# Substitutions in an antibody Fv modelled against a MarR family regulator

The binder, an antibody Fv, covers a surface of helices and loops on a MarR family DNA-binding transcriptional regulator from Rhodanobacteraceae. Every structure and every judgment of binding here is predicted by computation, not measured.

Target: MKHLSPTEASRIMFALLQKVRTSTGGGGQLSLAATATLFAAMKNPGELQFDLVKEVGGVTAAAISRQIDVLDGNTKTKAGESIPRLLQRNRANTSRVNNQIDLTPEGEAFAKEFAEYMNTLLERATR

Starting Fv: VH: EVQLVESGGGLIQPGGSLRLSCAASGFTFSEFYMSWVRQAPGKGLEWVSVIYNSGSTYYADSVKGRFTISRDNSKNTLYLQMSSLRAEDTAVYYCARILLLRLDYWGQGTMVTVSS VL: DIQMTQSPFTLSASVGDRVTITCRASQSIEGALNWYQQKPGKAPKLLIYAATSLKSGVPSRFSGSESGTDFTLTISSLQPEDFATYYCQQMRSKPYTFGQGTKVEIK

Folding the sequences together gives this model.
Amino acid sequence: MKHLSPTEASRIMFALLQKVRTSTGGGGQLSLAATATLFAAMKNPGELQFDLVKEVGGVTAAAISRQIDVLDGNTKTKAGESIPRLLQRNRANTSRVNNQIDLTPEGEAFAKEFAEYMNTLLERATR
Amino acid sequence: EVQLVESGGGLIQPGGSLRLSCAASGFTFSEFYMSWVRQAPGKGLEWVSVIYNSGSTYYADSVKGRFTISRDNSKNTLYLQMSSLRAEDTAVYYCARILLLRLDYWGQGTMVTVSS
Amino acid sequence: DIQMTQSPFTLSASVGDRVTITCRASQSIEGALNWYQQKPGKAPKLLIYAATSLKSGVPSRFSGSESGTDFTLTISSLQPEDFATYYCQQMRSKPYTFGQGTKVEIK
Repeated sequence: MKHLSPTEASRIMFALLQKVRTSTGGGGQLSLAATATLFAAMKNPGELQFDLVKEVGGVTAAAISRQIDVLDGNTKTKAGESIPRLLQRNRANTSRVNNQIDLTPEGEAFAKEFAEYMNTLLERATR
Repeated sequence: EVQLVESGGGLIQPGGSLRLSCAASGFTFSEFYMSWVRQAPGKGLEWVSVIYNSGSTYYADSVKGRFTISRDNSKNTLYLQMSSLRAEDTAVYYCARILLLRLDYWGQGTMVTVSS
Repeated sequence: DIQMTQSPFTLSASVGDRVTITCRASQSIEGALNWYQQKPGKAPKLLIYAATSLKSGVPSRFSGSESGTDFTLTISSLQPEDFATYYCQQMRSKPYTFGQGTKVEIK
């Protein structure tokens, strides 16, 4: 595996951020915090919400809860915008307030498409 | 394999009512947003309505108040209840599945003709 | 409402030609732009989503591009099965508006 130059790494990260934006429709709708919450949930599907809050760090439990609401489609957007439902809350057997955070079928599709795109970018960079 | 099959189209007089159905198979219907799109003869595509998996509904202004989108997840079926029909509602009506801000699968459509 | 202005309305081309269809959004749609193909008497089918991504199973001669609010669909070498009507659509916000369509006809 080759080391990426700073320019190559920046190009890859920029392309991946644009993939998130275009796949979710969410320029102003999907903040950095919401994006971090999405990826924290994607790397550990089914993680308890309280553990996800600890993992993201530097944000309040209320802020994470709001980000999950956006990604679960429970919040209307201004101007009739739709954000795909990527996450869902399921009750954990051990707690009524500490929900499991799972991917929806759309969330699973996004995770797969994102991984395929990232692999393409890495393949080009290591030529 | 994802399949969507519309039914219930036909000839109706202005002011009449009609219910369209869309039978879904090959996917977990209850987890997806669903949409109706229509196409008048010789014309382009027009978005009609969307229903979320939660049951929330949204409509194009041209049909708001006259059409009702609904779903029965236990039967994997999407519905469009149309009332106060007008000549301009004459179209092929398609149901479509929404995936990540796109209509990735469409039915073959059912024709509604509103004429005296 | 976001208006989608598609051009040309009709395009005559020969097999093997490079074909370009354009679509302009009246405001930013954050890349939430889809392209559909429709043949006479048939339902539309999705070709391209998120402005540039090919749906699985769509031939690689189809490509999409985005520059601001301007979007293009390109067919690099037109095939006999590509004579159809093409529609763009935004799904950034409701109503999910379509372009007027571009009919690609045999020259």

The covered surface takes in the helical stretch Q18–S23, the glycine-rich loop after it, a loop running through E81–L86, and the helix spanning P105–E113. Binder residues are marked VH or VL and numbered sequentially along each chain, not by an antibody scheme. Unmarked residues belong to the target. Each mutant is compared with the parent, the best design up to that point.

## 1. VH F32V

VH F32V scores far below the parent. In CDR-H1, VH F32 packs against P105, while the mutant has no reliable pose. Valine is probably too short to replace an aromatic ring lying against proline.

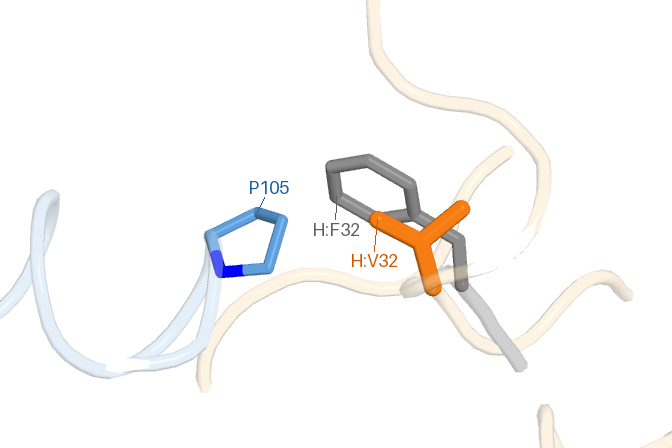
VH F32V near P105, with the old side chain in gray, the new one in orange and target residues in blue. Here and below, any dashes link polar atoms that lie close in one sampled model; the discussion ignores those that don't recur across predictions.

## 2. VL Y96W

VL Y96W is disfavored by the calculation. VL Y96, in CDR-L3, hydrogen-bonds to S82, and the mutant cannot be placed with confidence. Tryptophan is bulkier and lacks the hydroxyl, either of which may matter in this parent.

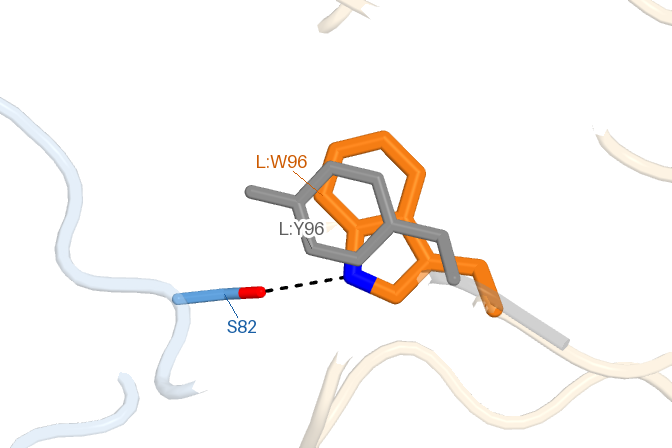
VL Y96W beside S82.

## 3. VH F32V/Y33Q/L99N

The mutant VH F32V/Y33Q/L99N scores far below the parent. Beforehand, VH F32 rests on P105, VH Y33 grazes G73, I83 and R85, and VH L99 of CDR-H3 packs against E106 and A109. Afterward the pose is uncertain. VH F32V is very damaging alone, so little can be learned about the other substitutions.

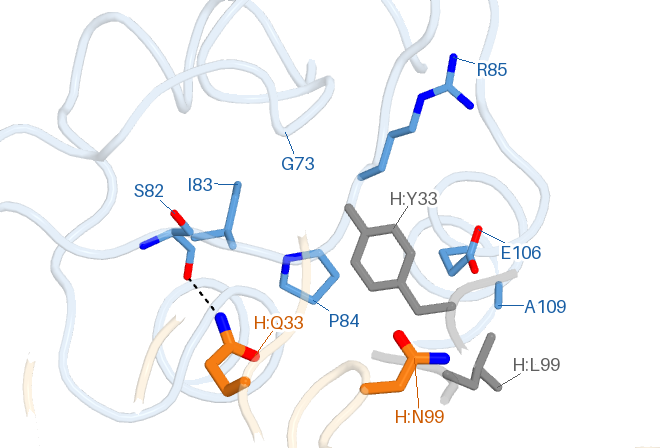
VH L99N and Y33Q with the G73, S82–R85, E106 and A109 region.

## 4. VH Y33R/Y52E/Y58N

The calculation favors VH Y33R/Y52E/Y58N. Where tyrosine only brushed the target, VH R33 packs on P84 and forms a salt bridge with E106. In CDR-H2, VH E52 keeps a marginal contact with S82, and VH N58 gives up one with K76.

Elsewhere, VH L101 gains packing on S23, while VL A50 leaves T22 and VL R92 loses its G25 hydrogen bond and E81 packing. Pairing arginine with the acidic E106 plausibly helps, though no substitution is isolated. This mutant becomes the parent.

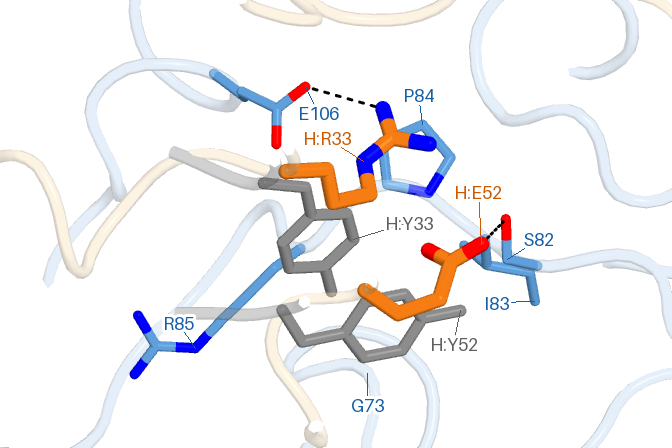
VH Y33R and Y52E with G73, S82–R85 and E106.

## 5. VL Y96W

On the new parent, VL Y96W scores about level. Neither side chain now holds a steady target contact, which may explain why the change costs less than in mutant 2. The salt bridge from VH E31 to R85 also disappears, without evident penalty. The parent is retained.

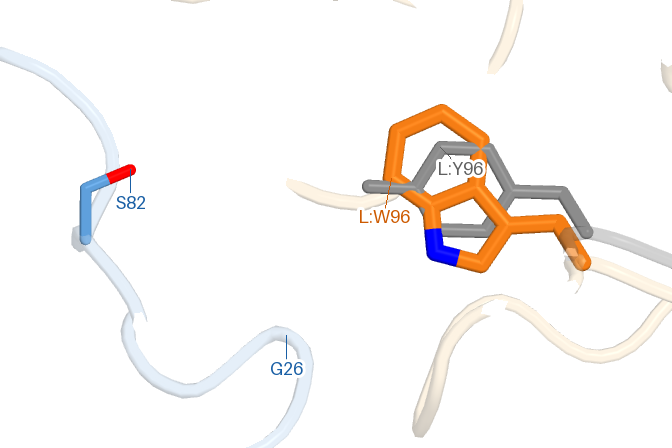
VL Y96W with G26 and S82.

## 6. VH F32Y/R33A and VL K94H

VH F32Y/R33A with VL K94H scores below the parent. VH Y32 preserves the ring's packing on P105 and E106, but VH A33 loses the P84 packing and E106 salt bridge. In CDR-L3, VL H94 hydrogen-bonds to the G80 backbone, which lysine only skimmed.

Other contacts shift: VL Y96 regains S82, for example, and VL Y49 leaves E113. Removing the arginine is a likely cost, although it is not tested separately.

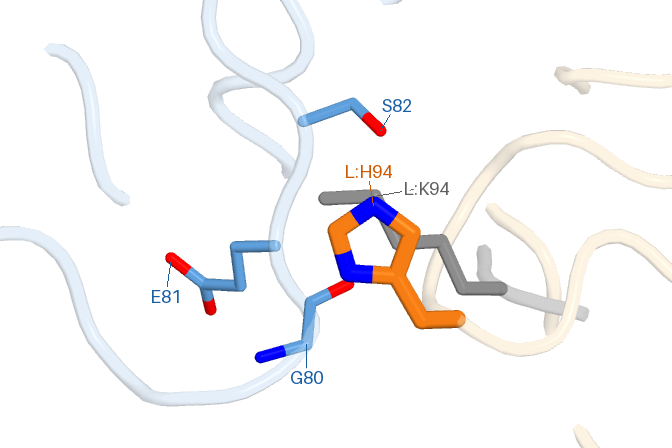
VL K94H beside G80, E81 and S82.

## 7. VL E30V

VL E30V is favored by the calculation. This CDR-L1 position gives up a salt bridge with R21, keeps its packing on that residue and gains a backbone hydrogen bond to T22. VL R92 gains hydrogen bonds to the backbones of R21 and G25, despite approaching the positive charge of R21, while VH L99 loses A109.

A compact valine may let the VL loops settle against the target backbone, outweighing an exposed charge pair. The substitution is carried forward.

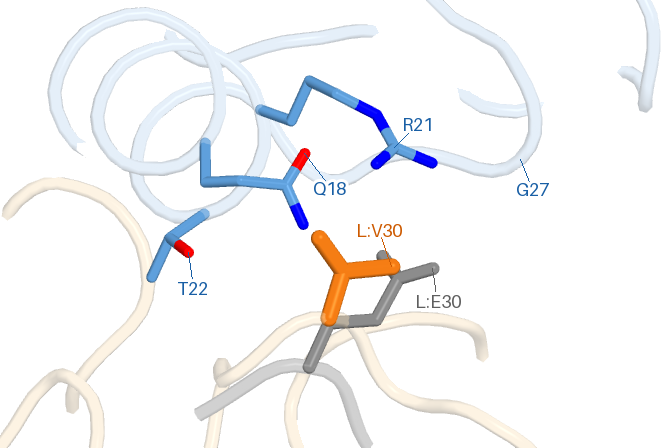
VL E30V with Q18, R21, T22 and G27.

## 8. VH I98V and VL R92Y/S93K

Combining VH I98V with VL R92Y/S93K leaves the outcome essentially unchanged. VL Y92 loses the arginine's hydrogen bonds to R21 and G25, but also its like-charge approach to R21. It packs on G25 and G26 and keeps the backbone bond to G26, so gains and losses may cancel. VH V98 and VL K93 remain peripheral, near E106 and E81 respectively. The parent stays.

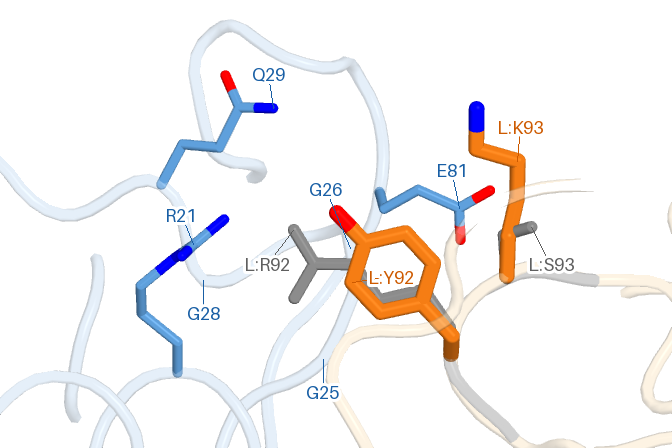
VL R92Y and S93K with R21, G25, G26, G28, Q29 and E81.

## 9. VH E31L

The calculation disfavors VH E31L. Leucine still packs on P105 but cannot form the glutamate's salt bridge with R85. Mutant 5 lost that bridge harmlessly, so the wider rearrangement may matter more. VH E52 loses a hydrogen bond to S82, VH L101 leaves P84, and VL R92 releases the R21 backbone. New contacts with A109 and E113 apparently do not compensate.

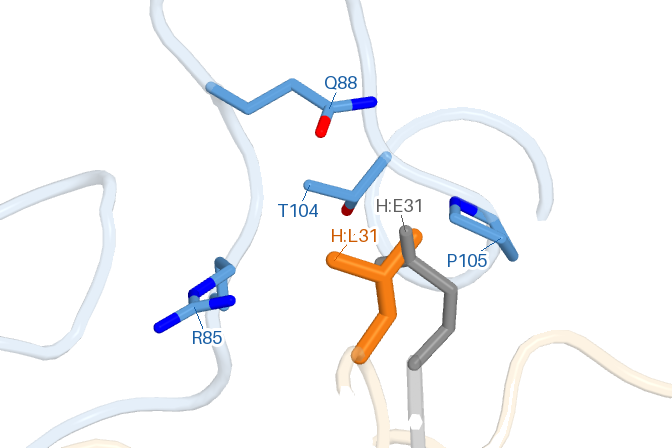
VH E31L with R85, Q88, T104 and P105.

## 10. VL K94T

VL K94T scores on a par with the parent. Threonine drops the lysine's packing and salt bridge with E81 but keeps the backbone hydrogen bond, and VH L101 gains T24. The positive charge therefore seems dispensable. The substitution is not adopted here.

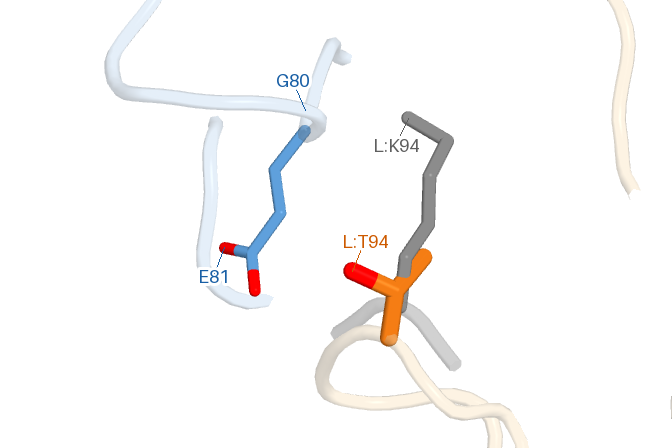
VL K94T beside G80 and E81.

## 11. VH L101Y and VL R92T/S93A

Together, VH L101Y and VL R92T/S93A score below the parent. In CDR-H3, VH Y101 extends the leucine's packing on S23 and P84 to T24–G26. However, VL T92 loses the hydrogen bonds to R21, G25 and G26, and VL A93 no longer brushes E81. VH E52 also loses its bond to S82, and VH L100 leaves A109.

The larger ring may crowd the glycine-rich loop, or threonine may be too short to hold it. This mutant cannot distinguish the two.

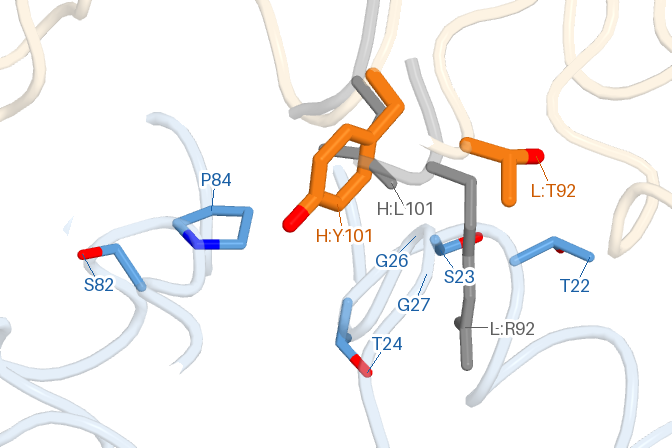
VH L101Y and VL R92T with T22–T24, G26, G27, S82 and P84.

## 12. VH R33Y and VL V30E/K94T

VH R33Y with VL V30E/K94T is strongly disfavored by the calculation. The pose shifts, and VH Y33 merely grazes I83 and R85 in place of the arginine's hold on P84 and E106. VL E30 restores the R21 salt bridge and reaches G26 and G27, but loses the bond to T22. VL T94 has no steady contact.

Since VL K94T alone is neutral on this parent, the two reversions to starting residues probably account for the decline.

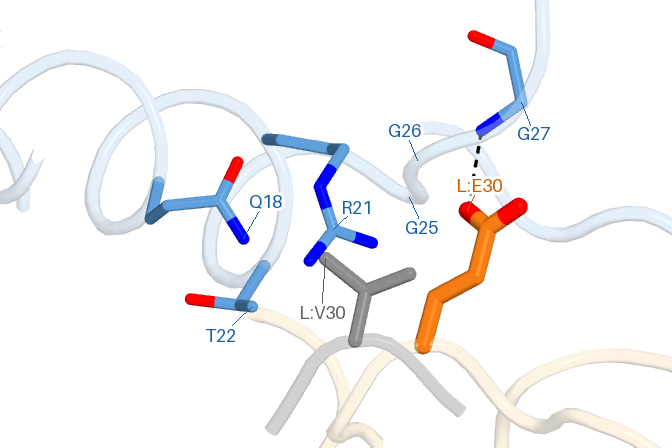
VL V30E with Q18, R21, T22 and G25–G27.

## 13. VL V30L

With VL V30L, the design scores below the parent. Leucine packs on R21 but loses the backbone hydrogen bond to T22. VL R92 withdraws from R21 and VH L101 from P84, although VH L99 regains A109. Both leucine and glutamate are longer than valine, suggesting that compact shape matters here more than hydrophobicity alone.

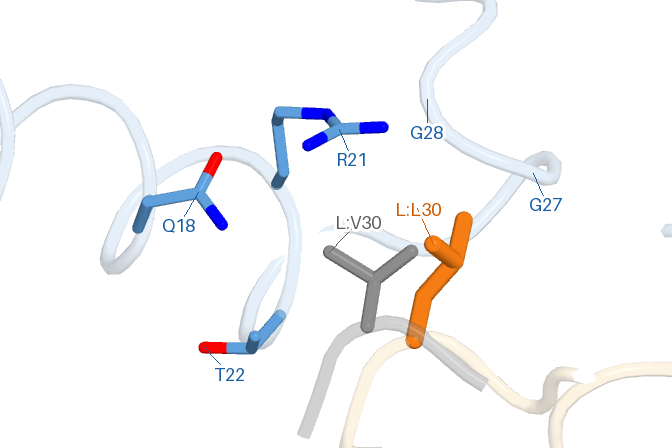
VL V30L with Q18, R21, T22, G27 and G28.

## 14. VH F29L/L101A and VL K94T

VH F29L/L101A with VL K94T scores above the parent. VH position 29, in CDR-H1, has no steady target contact before or after. VH A101 gives up packing on S23 and P84 and only brushes T22 and S23. VL T94 replaces the E81 salt bridge with a hydrogen bond, keeping the packing and backbone bond. VH E31 loses its bridge to R85, and VL R92 its packing on G25.

These contacts do not readily explain the gain. VL K94T alone is neutral, so relief of crowding at VH 101, an internal effect of VH L29 or the combination may be responsible. All three substitutions are kept.

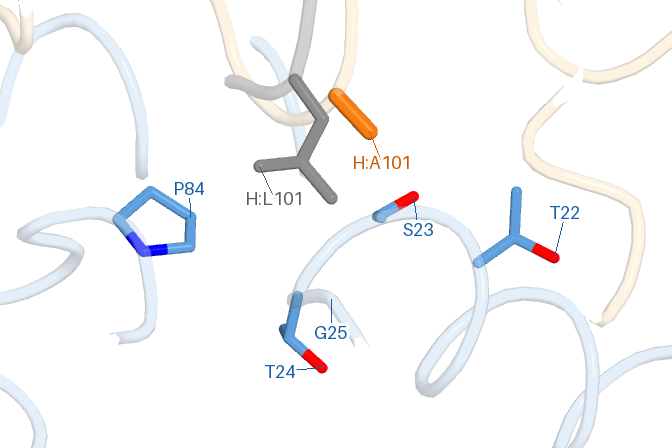
VH L101A with T22–G25 and P84.

## 15. VH L100N and VL A32L/Y49H

The mutant carrying VH L100N and VL A32L/Y49H scores far below the parent. In the parent, VH L100 packs among P84, E106, A109 and F110, with a backbone hydrogen bond to E106. VL A32 lightly touches T22, and framework residue VL Y49 packs on E113.

No dependable pose emerges for the mutant. A polar amide probably suits the largely nonpolar site of VH L100 poorly, but the VL substitutions may also contribute.

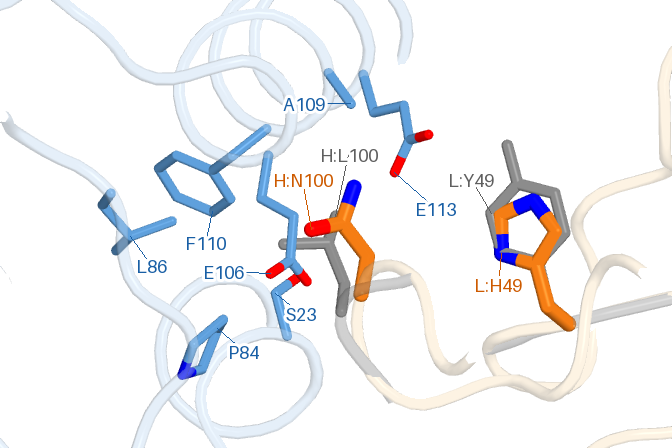
VH L100N and VL Y49H, laid onto the parent's pose, with S23, P84, L86, E106, A109, F110 and E113.

## The resulting design

Mutant 14 is the best overall. It carries VH F29L/Y33R/Y52E/Y58N/L101A and VL E30V/K94T, scores far above the starting Fv and has a confidently predicted interface.

Final Fv: VH: EVQLVESGGGLIQPGGSLRLSCAASGFTLSEFRMSWVRQAPGKGLEWVSVIENSGSTNYADSVKGRFTISRDNSKNTLYLQMSSLRAEDTAVYYCARILLARLDYWGQGTMVTVSS VL: DIQMTQSPFTLSASVGDRVTITCRASQSIVGALNWYQQKPGKAPKLLIYAATSLKSGVPSRFSGSESGTDFTLTISSLQPEDFATYYCQQMRSTPYTFGQGTKVEIK

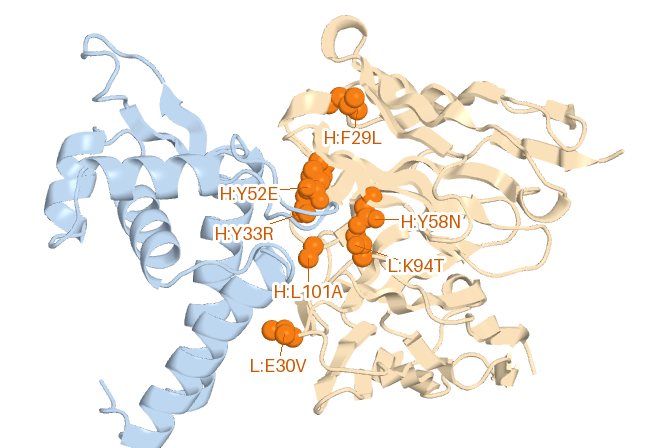
The final complex, with the target in pale blue, the binder in pale orange and side chains that differ from the start as orange spheres.

## What the predictions favor at this surface

On the P105–E113 helix, the predictions favor an aromatic ring at VH 32 against P105 and a hydrophobic VH L100 between P84 and F110. VH L99 packs on E106, while VH R102 and VL Y49 engage E113, though none of these three is tested alone.

Along the E81–L86 loop, the favored designs have arginine at VH 33. It packs on P84, although its E106 salt bridge is not retained in the final model. VH E52 and VL T94 supply hydrogen bonds to S82 and E81, and VH N53 packs on R85. Near R21 and the glycine-rich loop, the calculation prefers a compact valine at VL 30. Arginine or tyrosine at VL 92 keeps the backbone bond to G26, and alanine suffices at VH 101.

The predictions argue against valine at VH 32, leucine at VH 31 and the longer side chains tried at VL 30. Less certainly, they discourage removing VH R33, placing threonine at VL 92, enlarging VH 101 or making VH 100 polar. Salt bridges to R21, E81 and R85 appear expendable when close packing and backbone hydrogen bonds are preserved.